# Redesigning a Nanobody Interface, Swap by Swap

The target is a thiol-disulfide isomerase/thioredoxin.

Target sequence: MKKILLFLSLIIAVGCTQAQTTQAPAKPSIDNIPNFKLLSQDSVYITNANLKKGKGVVIIYFSPDCSHCQHMMTELKPDMKKFSNVNVVMATFIQTNMLKMLRDFRKDYKLDEYPNFLTGTEFPNYILQRYYQVATTPYIAIYDRKGKLVKAYDKAPKVDELLATVKKI

Starting nanobody, numbered sequentially from its first residue: QVQLVETGGGLVQPGGSLKLSCAASGSTSGIDIMGWYRQAPGKQRELVATMLNGRTIYSEDSVKGRFTISRDNAKNTVYLQMNSLKPEDTAVYYCNALTYVDLDASYWGQGTQVTVSS

Here is the predicted structure of the unmutated complex.
Amino acid sequence: MKKILLFLSLIIAVGCTQAQTTQAPAKPSIDNIPNFKLLSQDSVYITNANLKKGKGVVIIYFSPDCSHCQHMMTELKPDMKKFSNVNVVMATFIQTNMLKMLRDFRKDYKLDEYPNFLTGTEFPNYILQRYYQVATTPYIAIYDRKGKLVKAYDKAPKVDELLATVKKI
Amino acid sequence: QVQLVETGGGLVQPGGSLKLSCAASGSTSGIDIMGWYRQAPGKQRELVATMLNGRTIYSEDSVKGRFTISRDNAKNTVYLQMNSLKPEDTAVYYCNALTYVDLDASYWGQGTQVTVSS
Repeated sequence: MKKILLFLSLIIAVGCTQAQTTQAPAKPSIDNIPNFKLLSQDSVYITNANLKKGKGVVIIYFSPDCSHCQHMMTELKPDMKKFSNVNVVMATFIQTNMLKMLRDFRKDYKLDEYPNFLTGTEFPNYILQRYYQVATTPYIAIYDRKGKLVKAYDKAPKVDELLATVKKI
Repeated sequence: QVQLVETGGGLVQPGGSLKLSCAASGSTSGIDIMGWYRQAPGKQRELVATMLNGRTIYSEDSVKGRFTISRDNAKNTVYLQMNSLKPEDTAVYYCNALTYVDLDASYWGQGTQVTVSS
């Protein structure tokens, strides 16, 4: 008696559930200017109340002894007047000799000639470091006249890029 | 709630080494800051070193090149490797942690004594 051949259809259920990549926990939004409290070189607190209203804000998180921060400031020297229409908040975290280090930094870059450049340390607090999740310095966040984030840099950008962004706010 | 437990303190001769550990337990998923403070007798507590997540963001000048902070993020444990110890490093060392879940909360360990003496 002749055999009947059956075709075995191998149904491979390719159960490629697209493996959802495990996403990192959502970072807090940086879209708004954070509340800050900095001790200035003059032992006076600088807060959001010190910002000139109706102007953009450039937040620079830095360290006075960071070579990348020093290089960025050196490259900015010819163009400091291009910041005259924005608030510039330069925040750092220093514990030892904090007032002297801030005064020396301001002297090195002639920041007393630019009243819109505010400088201070957030020690002993971490508000700006945690808000921006600062990993390296400098860190730069730029906000428009309505206080909305335009751009952030987790390292020193090219000077021309920074200036172009500042011009737009 | 977050609990911090420091270990690894003790008596050591000048030039010796110690490694401090701080294990975080409890509601640890939001911890973004871990660091070490120290307080010597008659002195104010001072910050020694800090990590934001996996990166060192502070190291006190007096300990640079001698102390190294590191973190095992999977274990929520921070370490302080202390080399070339000096008598002036004698202090109680405290672990500190902050969480972004509650920005007003700050957690401290009990402290561990480090004594550098011949």

All structures here are modelled, and changes in binding are judged by a structure prediction model's confidence in the interface; nothing was measured in a lab.

## Round 1: Asn53Trp

What happens when Asn53, in the binder's second CDR loop, becomes the much larger, aromatic Trp?

Prediction: computed binding goes down, so the starting design remains the best design so far. Asn53 hydrogen-bonds to the target's Gln133. Trp53 gives that up and rests against the target's Pro25 instead. Nearby, binder Arg55 loses its hydrogen bond to the backbone of target Ala135, while binder Leu52 gains contact with target Arg130. A likely reason is that a bulky, mostly nonpolar side chain is a poor replacement for a small polar one beside Gln133.

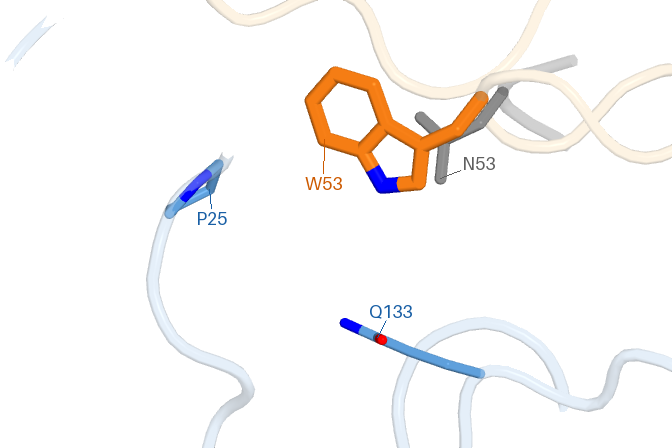
Close-up of Asn53Trp, with the old side chain in gray, the new one in orange and target residues Pro25 and Gln133 in blue. Only one of the repeated predictions is pictured each time, with dashes for its possible hydrogen bonds; the text counts only contacts that most of the models share.

## Round 2: Ser106Asp

Ser106 lies in the third CDR loop. What does a negative charge do there?

Prediction: computed binding goes down sharply, and the starting design stays in place. Ser106 has no steady contact with the target, so no lost partner explains the drop. With Asp106, the model cannot settle on a placement for the nanobody. The added charge may be at fault, but the contacts don't show how.

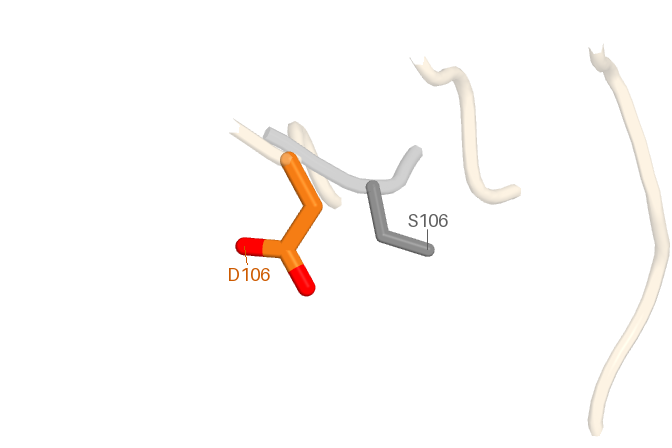
Close-up of Ser106Asp, with no target residue close enough to be drawn.

## Round 3: Asp32Asn with Ser106Asp

Now Ser106Asp is paired with a swap in the first CDR loop, where Asp32 becomes its uncharged relative Asn. How does the pair fare?

Prediction: computed binding goes up, and this double variant becomes the best design so far. Asp32 forms a salt bridge with target Arg130. Asn32 loses it but still lies against Arg130, with its side chain hydrogen-bonded to that residue's backbone and to target Gln133. The whole pose shifts: binder Tyr100 now meets target Pro28, while Arg55 loses its bond to the Ala135 backbone. Asp106 still touches nothing steadily.

Since Ser106Asp alone fared badly, the Asn at 32 seems to be what makes Asp106 tolerable, perhaps by removing one negative charge. Asp32Asn was not tried alone, so the gain belongs to the pair.

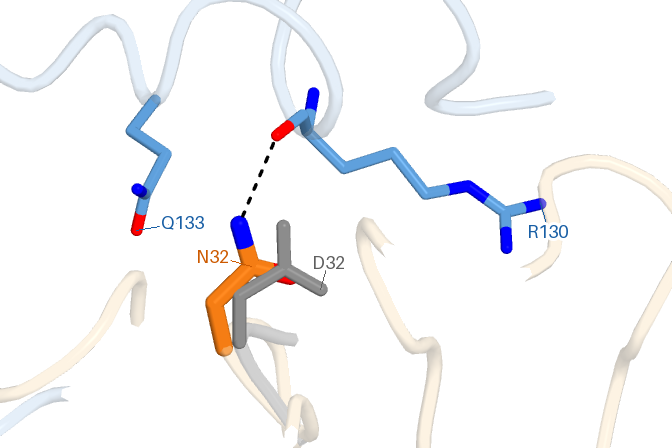
Close-up of Asp32Asn, the old binder laid onto the new pose, with target residues Arg130 and Gln133.

## Round 4: Leu103Tyr

Leu103 is in the third CDR loop. Can a larger aromatic ring with a hydroxyl take its place?

Prediction: the swap is expected to impair binding severely, and the double variant is kept. Leu103 nestles against target Ile127, Arg130 and Tyr131, and its backbone hydrogen-bonds to Arg130. With Tyr103, no reliable placement emerges. The extra bulk is probably hard to fit where Leu sat.

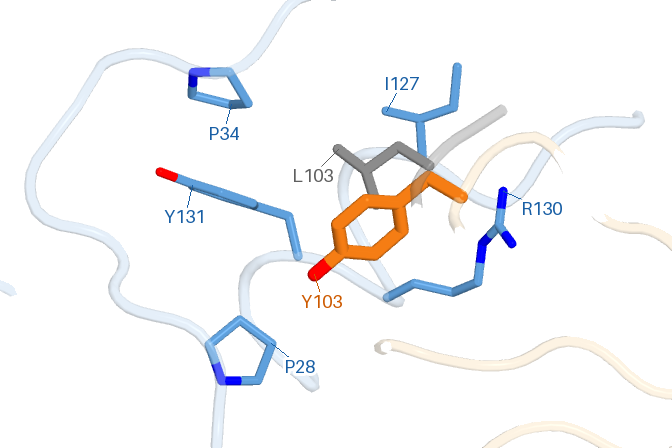
Close-up of Leu103Tyr, with target residues Pro28, Pro34, Ile127, Arg130 and Tyr131.

## Round 5: Arg55Phe with Tyr100Gly

Two loops change at once: Arg55 in CDR2 becomes aromatic, and Tyr100 in CDR3 loses its side chain. What follows?

Prediction: computed binding falls steeply, and the best design so far is unchanged. Before the swaps, Arg55 rests on target Ala135, and Tyr100 lies against target Pro25 and Pro28. Afterward the modelled complex is too uncertain to read. Gly cannot supply the aromatic surface that met the two prolines, a plausible part of the loss, though the pair doesn't show which swap matters more.

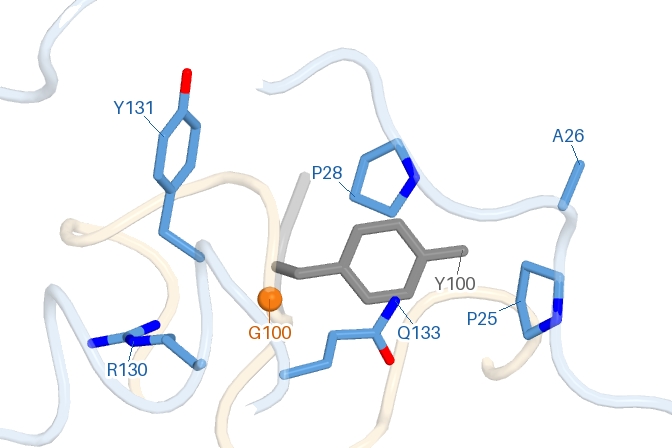
Close-up of Tyr100Gly, the variant laid onto the earlier design's pose, with target residues Pro25, Ala26, Pro28, Arg130, Tyr131 and Gln133.

## Round 6: Ile57Leu with Tyr100Arg

Ile57, in CDR2, becomes its isomer Leu, while Tyr100 becomes a long, positively charged Arg. Does the interface accept both?

Prediction: binding is predicted to be much weaker, and neither swap is carried forward. Ile57 sits against target Tyr126 and Gln129, and Tyr100 against Pro25 and Pro28. The model loses its grip on the pose when both change. Arg lacks the aromatic ring that faced the prolines, which may contribute, but the blame cannot be divided.

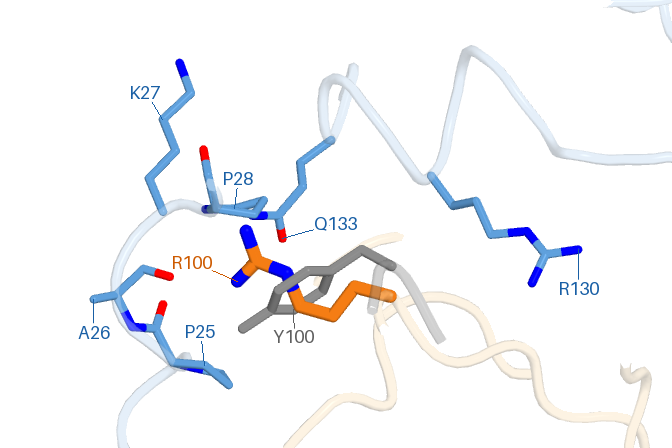
Close-up of Tyr100Arg, the variant laid onto the earlier design's pose, with target residues Pro25, Ala26, Lys27, Pro28, Arg130 and Gln133.

## Round 7: Ile33Val with Asp102Val

Ile33, in CDR1, is trimmed slightly to Val, and Asp102, in CDR3, trades its charge for a nonpolar side chain. What is the combined effect?

Prediction: computed binding drops by a large margin, leaving the best design so far as it was. Ile33 touches target Tyr126 and Arg130, and the backbone of Asp102 hydrogen-bonds to Arg130. No dependable arrangement is left to compare. Val fills less space than Ile, and position 102 loses its charge; either could matter, and this round cannot separate them.

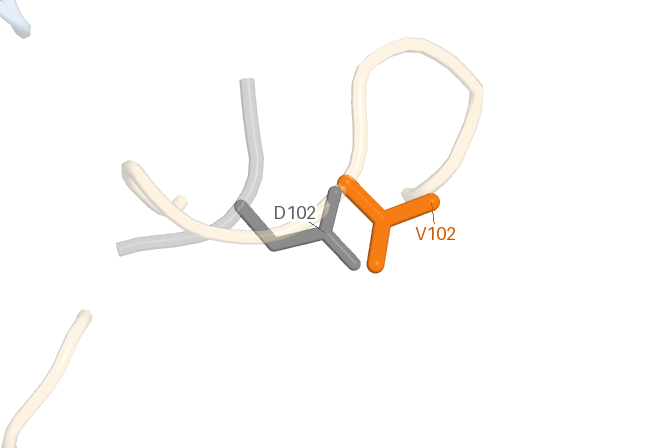
Close-up of Asp102Val, the variant laid onto the earlier design's pose, with no target residue close enough to be drawn.

## Round 8: Gly30Asn with Thr50Asp

Gly30 in CDR1 gains a polar side chain, and Thr50 in CDR2 becomes negatively charged. Is that an improvement?

Prediction: the pair is predicted to impair binding badly, and both swaps are dropped. Gly30 makes no steady contact with the target, whereas Thr50 both touches and hydrogen-bonds to target Tyr126. The new complex has no trustworthy pose. A charge placed against Tyr126's aromatic ring may be unwelcome, but Gly30Asn could share the blame.

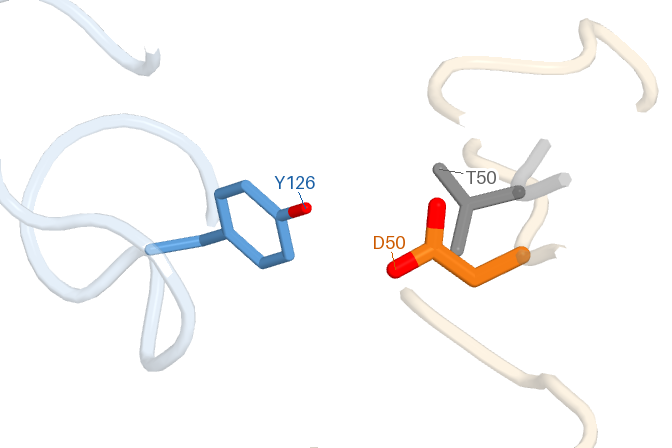
Close-up of Thr50Asp, with target residue Tyr126.

## Round 9: Thr99Ala

What if Thr99, in CDR3, loses its hydroxyl and becomes Ala?

Prediction: computed binding goes down heavily, and Thr99 stays. Its recorded contact is a hydrogen bond from its own backbone to target Arg130, something Ala could also offer in principle. Even so, the model finds no convincing placement. The missing hydroxyl may matter, though no contact of the side chain with the target shows why.

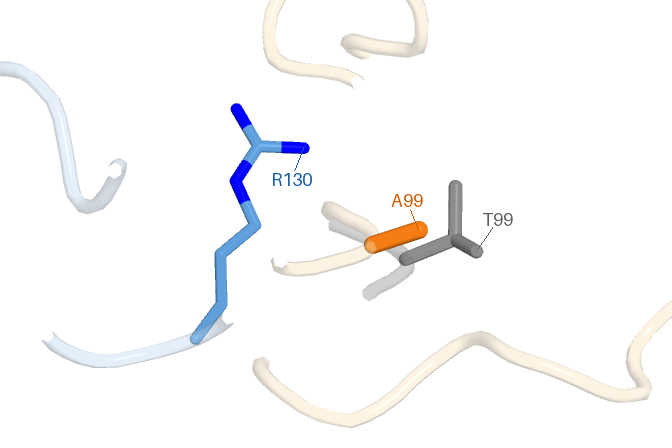
Close-up of Thr99Ala, the variant laid onto the earlier design's pose, with target residue Arg130.

## Round 10: Asn32Gln

Gln carries the same amide group as Asn on a longer side chain. Will it serve at position 32?

Prediction: computed binding plunges, and Asn32 is retained. Asn32 hydrogen-bonds to the Arg130 backbone and to Gln133 on the target. With Gln32, the predicted complex becomes unreliable. As the chemical group is unchanged, the added length is the likely problem.

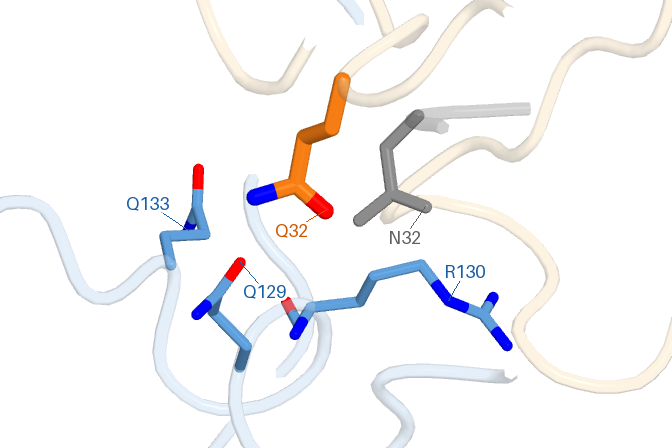
Close-up of Asn32Gln, with target residues Gln129, Arg130 and Gln133.

## Round 11: Gly30Arg

Can Gly30, in CDR1, carry a long, positively charged side chain?

Prediction: the swap is expected to weaken binding greatly, and Gly30 is kept. Gly30 has no steady target contact to lose, yet with Arg30 the nanobody's position can no longer be pinned down. Added bulk and charge are possible causes; the contacts do not decide between them.

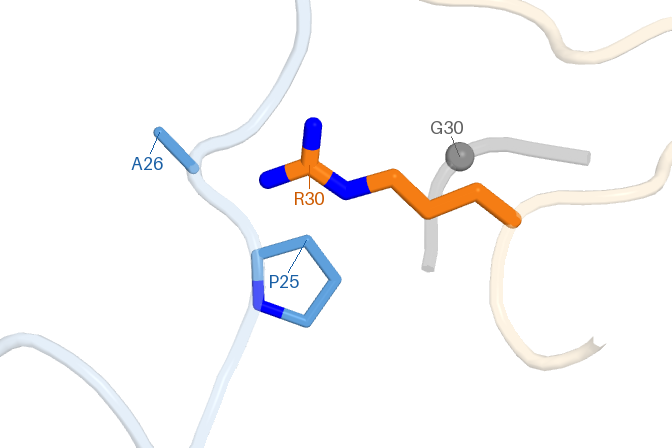
Close-up of Gly30Arg, with target residues Pro25 and Ala26.

## Round 12: Ser29Gly with Leu98Tyr

Ser29 in CDR1 becomes Gly, and Leu98 in CDR3 becomes Tyr. How does the interface respond?

Prediction: computed binding goes down by a wide margin, so the best design so far holds. This time the complex can still be read. Tyr98 keeps Leu98's contacts with target Tyr126 and Arg130, and position 29 remains only lightly in touch with Pro25. Binder Val101 gains contact with Pro25, while Leu52 loses Gln129. These modest changes do not account for so large a fall, and the two swaps are not separated.

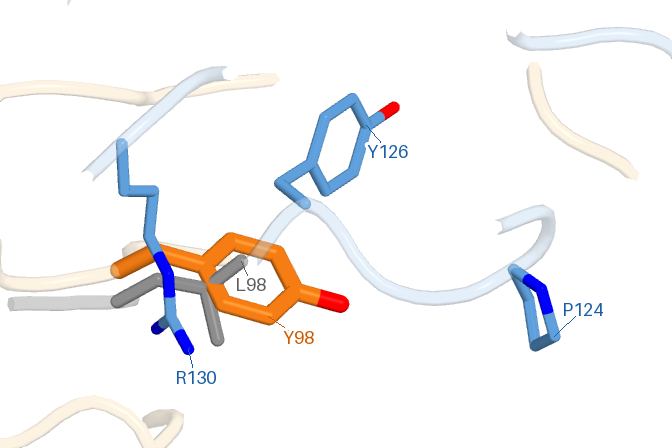
Close-up of Leu98Tyr, with target residues Pro124, Tyr126 and Arg130.

## Round 13: Ile33Ala

Position 33 is now changed alone, from Ile to the much smaller Ala. What does it show?

Prediction: computed binding sinks dramatically, and Ile33 remains. Ile33 lies against target Tyr126 and Arg130, and with Ala33 the model offers no firm pose. Ala has far less nonpolar surface to give these neighbors, a probable reason for the loss.

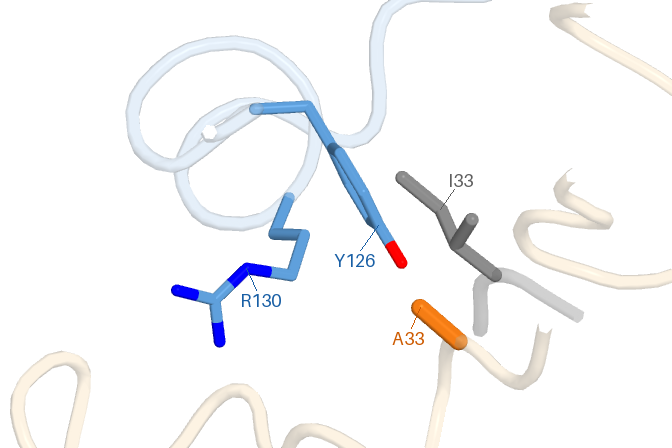
Close-up of Ile33Ala, with target residues Tyr126 and Arg130.

## Round 14: Asn32Leu

Leu is close to Asn in size but nonpolar. Can it stand in at position 32?

Prediction: binding is predicted to suffer a large loss, and Asn32 stays. Leu cannot make the side-chain hydrogen bonds that Asn32 forms with the Arg130 backbone and Gln133. Its complex has no settled pose, which suggests that polarity is needed here.

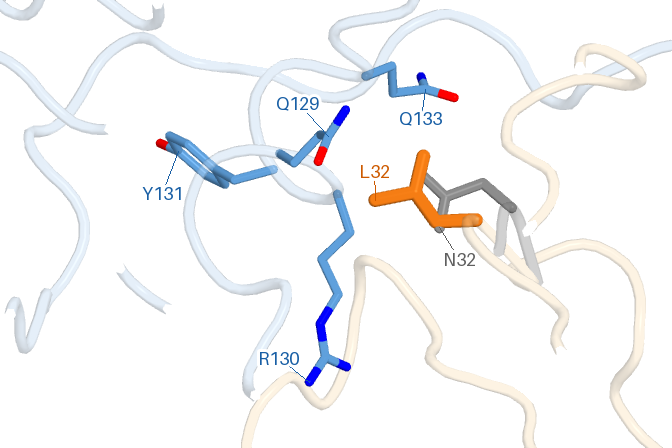
Close-up of Asn32Leu, the variant laid onto the earlier design's pose, with target residues Gln129, Arg130, Tyr131 and Gln133.

## Round 15: Thr99Ser

Ser keeps Thr's hydroxyl but drops its methyl group. What does that do at position 99?

Prediction: computed binding goes up, and Thr99Ser joins the two earlier swaps in the best design so far. The backbone of Ser99 keeps its hydrogen bond to target Arg130, though Asp102's backbone bond to the same residue disappears. The contacts alone do not explain the gain; a slightly smaller side chain that keeps its hydroxyl may simply suit this spot.

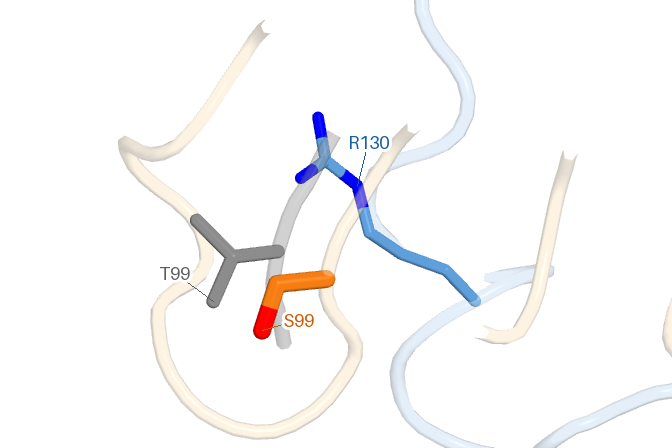
Close-up of Thr99Ser, with target residue Arg130.

## Round 16: Asn32Glu

Glu brings a negative charge back to position 32, on a longer side chain than the original Asp. Does it help?

Prediction: computed binding declines severely, and Asn32 is kept. Asn32 touches Arg130 and hydrogen-bonds to its backbone. Opposite charge might seem attractive beside Arg130, yet Glu32 yields no stable prediction. Excess length, as with Gln, is one reasonable explanation.

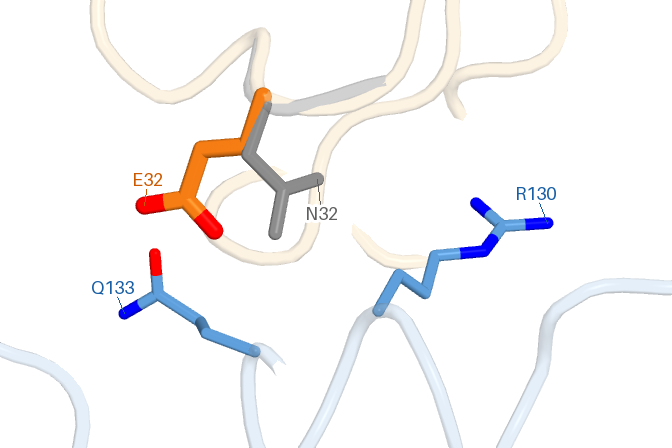
Close-up of Asn32Glu, the variant laid onto the earlier design's pose, with target residues Arg130 and Gln133.

## Round 17: Ile57Asp with Tyr100Leu

Ile57 becomes charged, while Tyr100 stays nonpolar but gives up its ring. Will the contacts survive?

Prediction: the pair is expected to impair binding strongly, and neither swap is adopted. Ile57 rests on target Tyr126; Tyr100 reaches Pro25, Pro28 and Gln133. No clear pose remains. A charged Asp is a poor match for the surface Ile offered Tyr126, though losing the Tyr100 ring may matter as well.

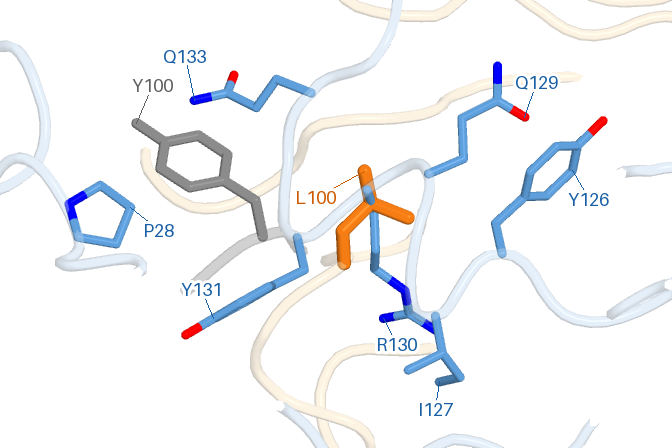
Close-up of Tyr100Leu, the variant laid onto the earlier design's pose, with target residues Pro28, Tyr126, Ile127, Gln129, Arg130, Tyr131 and Gln133.

## Round 18: Thr50Leu with Arg55Asn

In CDR2, Thr50 becomes nonpolar and Arg55 becomes shorter and uncharged. What is the result?

Prediction: computed binding goes down steeply, and the best design so far stands. Thr50 hydrogen-bonds to target Tyr126, which Leu's side chain cannot do, and Arg55 rests on Ala135. The variant's pose is left unresolved. The lost hydrogen bond is a plausible factor, with Arg55Asn an equally untested one.

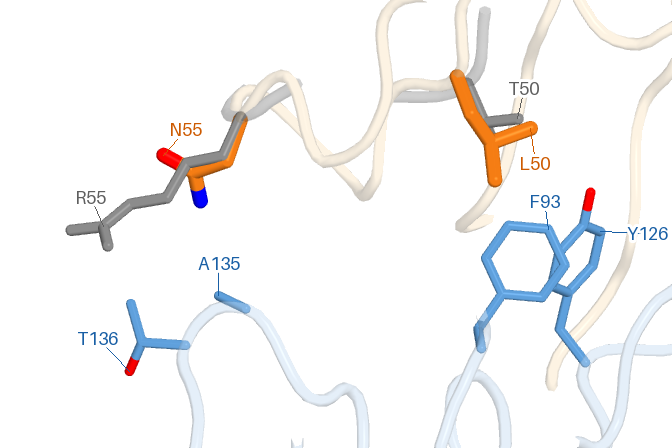
Close-up of Thr50Leu and Arg55Asn, with target residues Phe93, Tyr126, Ala135 and Thr136.

## The Final Design

The best design overall carries Asp32Asn, Thr99Ser and Ser106Asp. Its computed binding is far better than the starting design's, and its interface is predicted with confidence.

Final nanobody sequence: QVQLVETGGGLVQPGGSLKLSCAASGSTSGINIMGWYRQAPGKQRELVATMLNGRTIYSEDSVKGRFTISRDNAKNTVYLQMNSLKPEDTAVYYCNALSYVDLDADYWGQGTQVTVSS

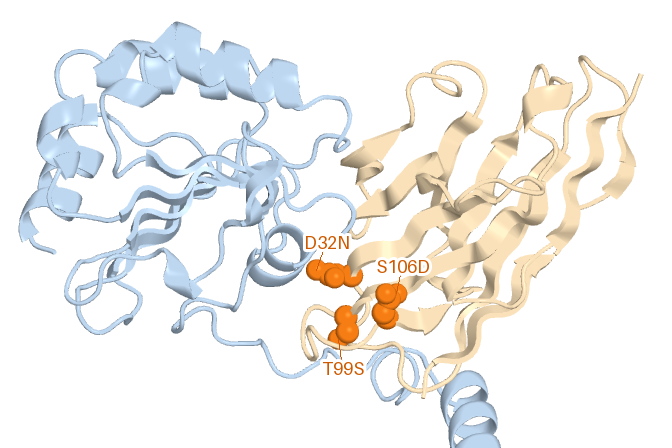
The whole final complex, with the target in pale blue, the binder in pale orange and the side chains that differ from the start as orange spheres.

## What This Target Wants from a Binder

The predictions favor a binder organized around target Arg130 and Tyr126. At position 32, they favor a short, polar side chain: Asn does best, in company with Asp106, while longer Gln and Glu and nonpolar Leu all fare badly. At 33, Ile's full nonpolar bulk looks valuable, since Ala alone is costly. At 99, a small side chain with a hydroxyl is favored, Ser over Thr, and Ala is best avoided.

Leu103 appears to suit its place beside Arg130 and Tyr131 better than Tyr does. Gly30 is best left without a large charged side chain. Asp106 is worth using only together with Asn32, as it is harmful beside Asp32.

Other lessons are less certain because swaps came in pairs. Keeping Tyr100 against the prolines, Ile57 and Thr50 against Tyr126, Arg55 on Ala135 and Leu98 near Arg130 is the cautious choice: every pair that altered them lost heavily. Leu47 and Tyr58, which meet Phe93 in the model, were never varied, so their importance is only suggested by their contacts.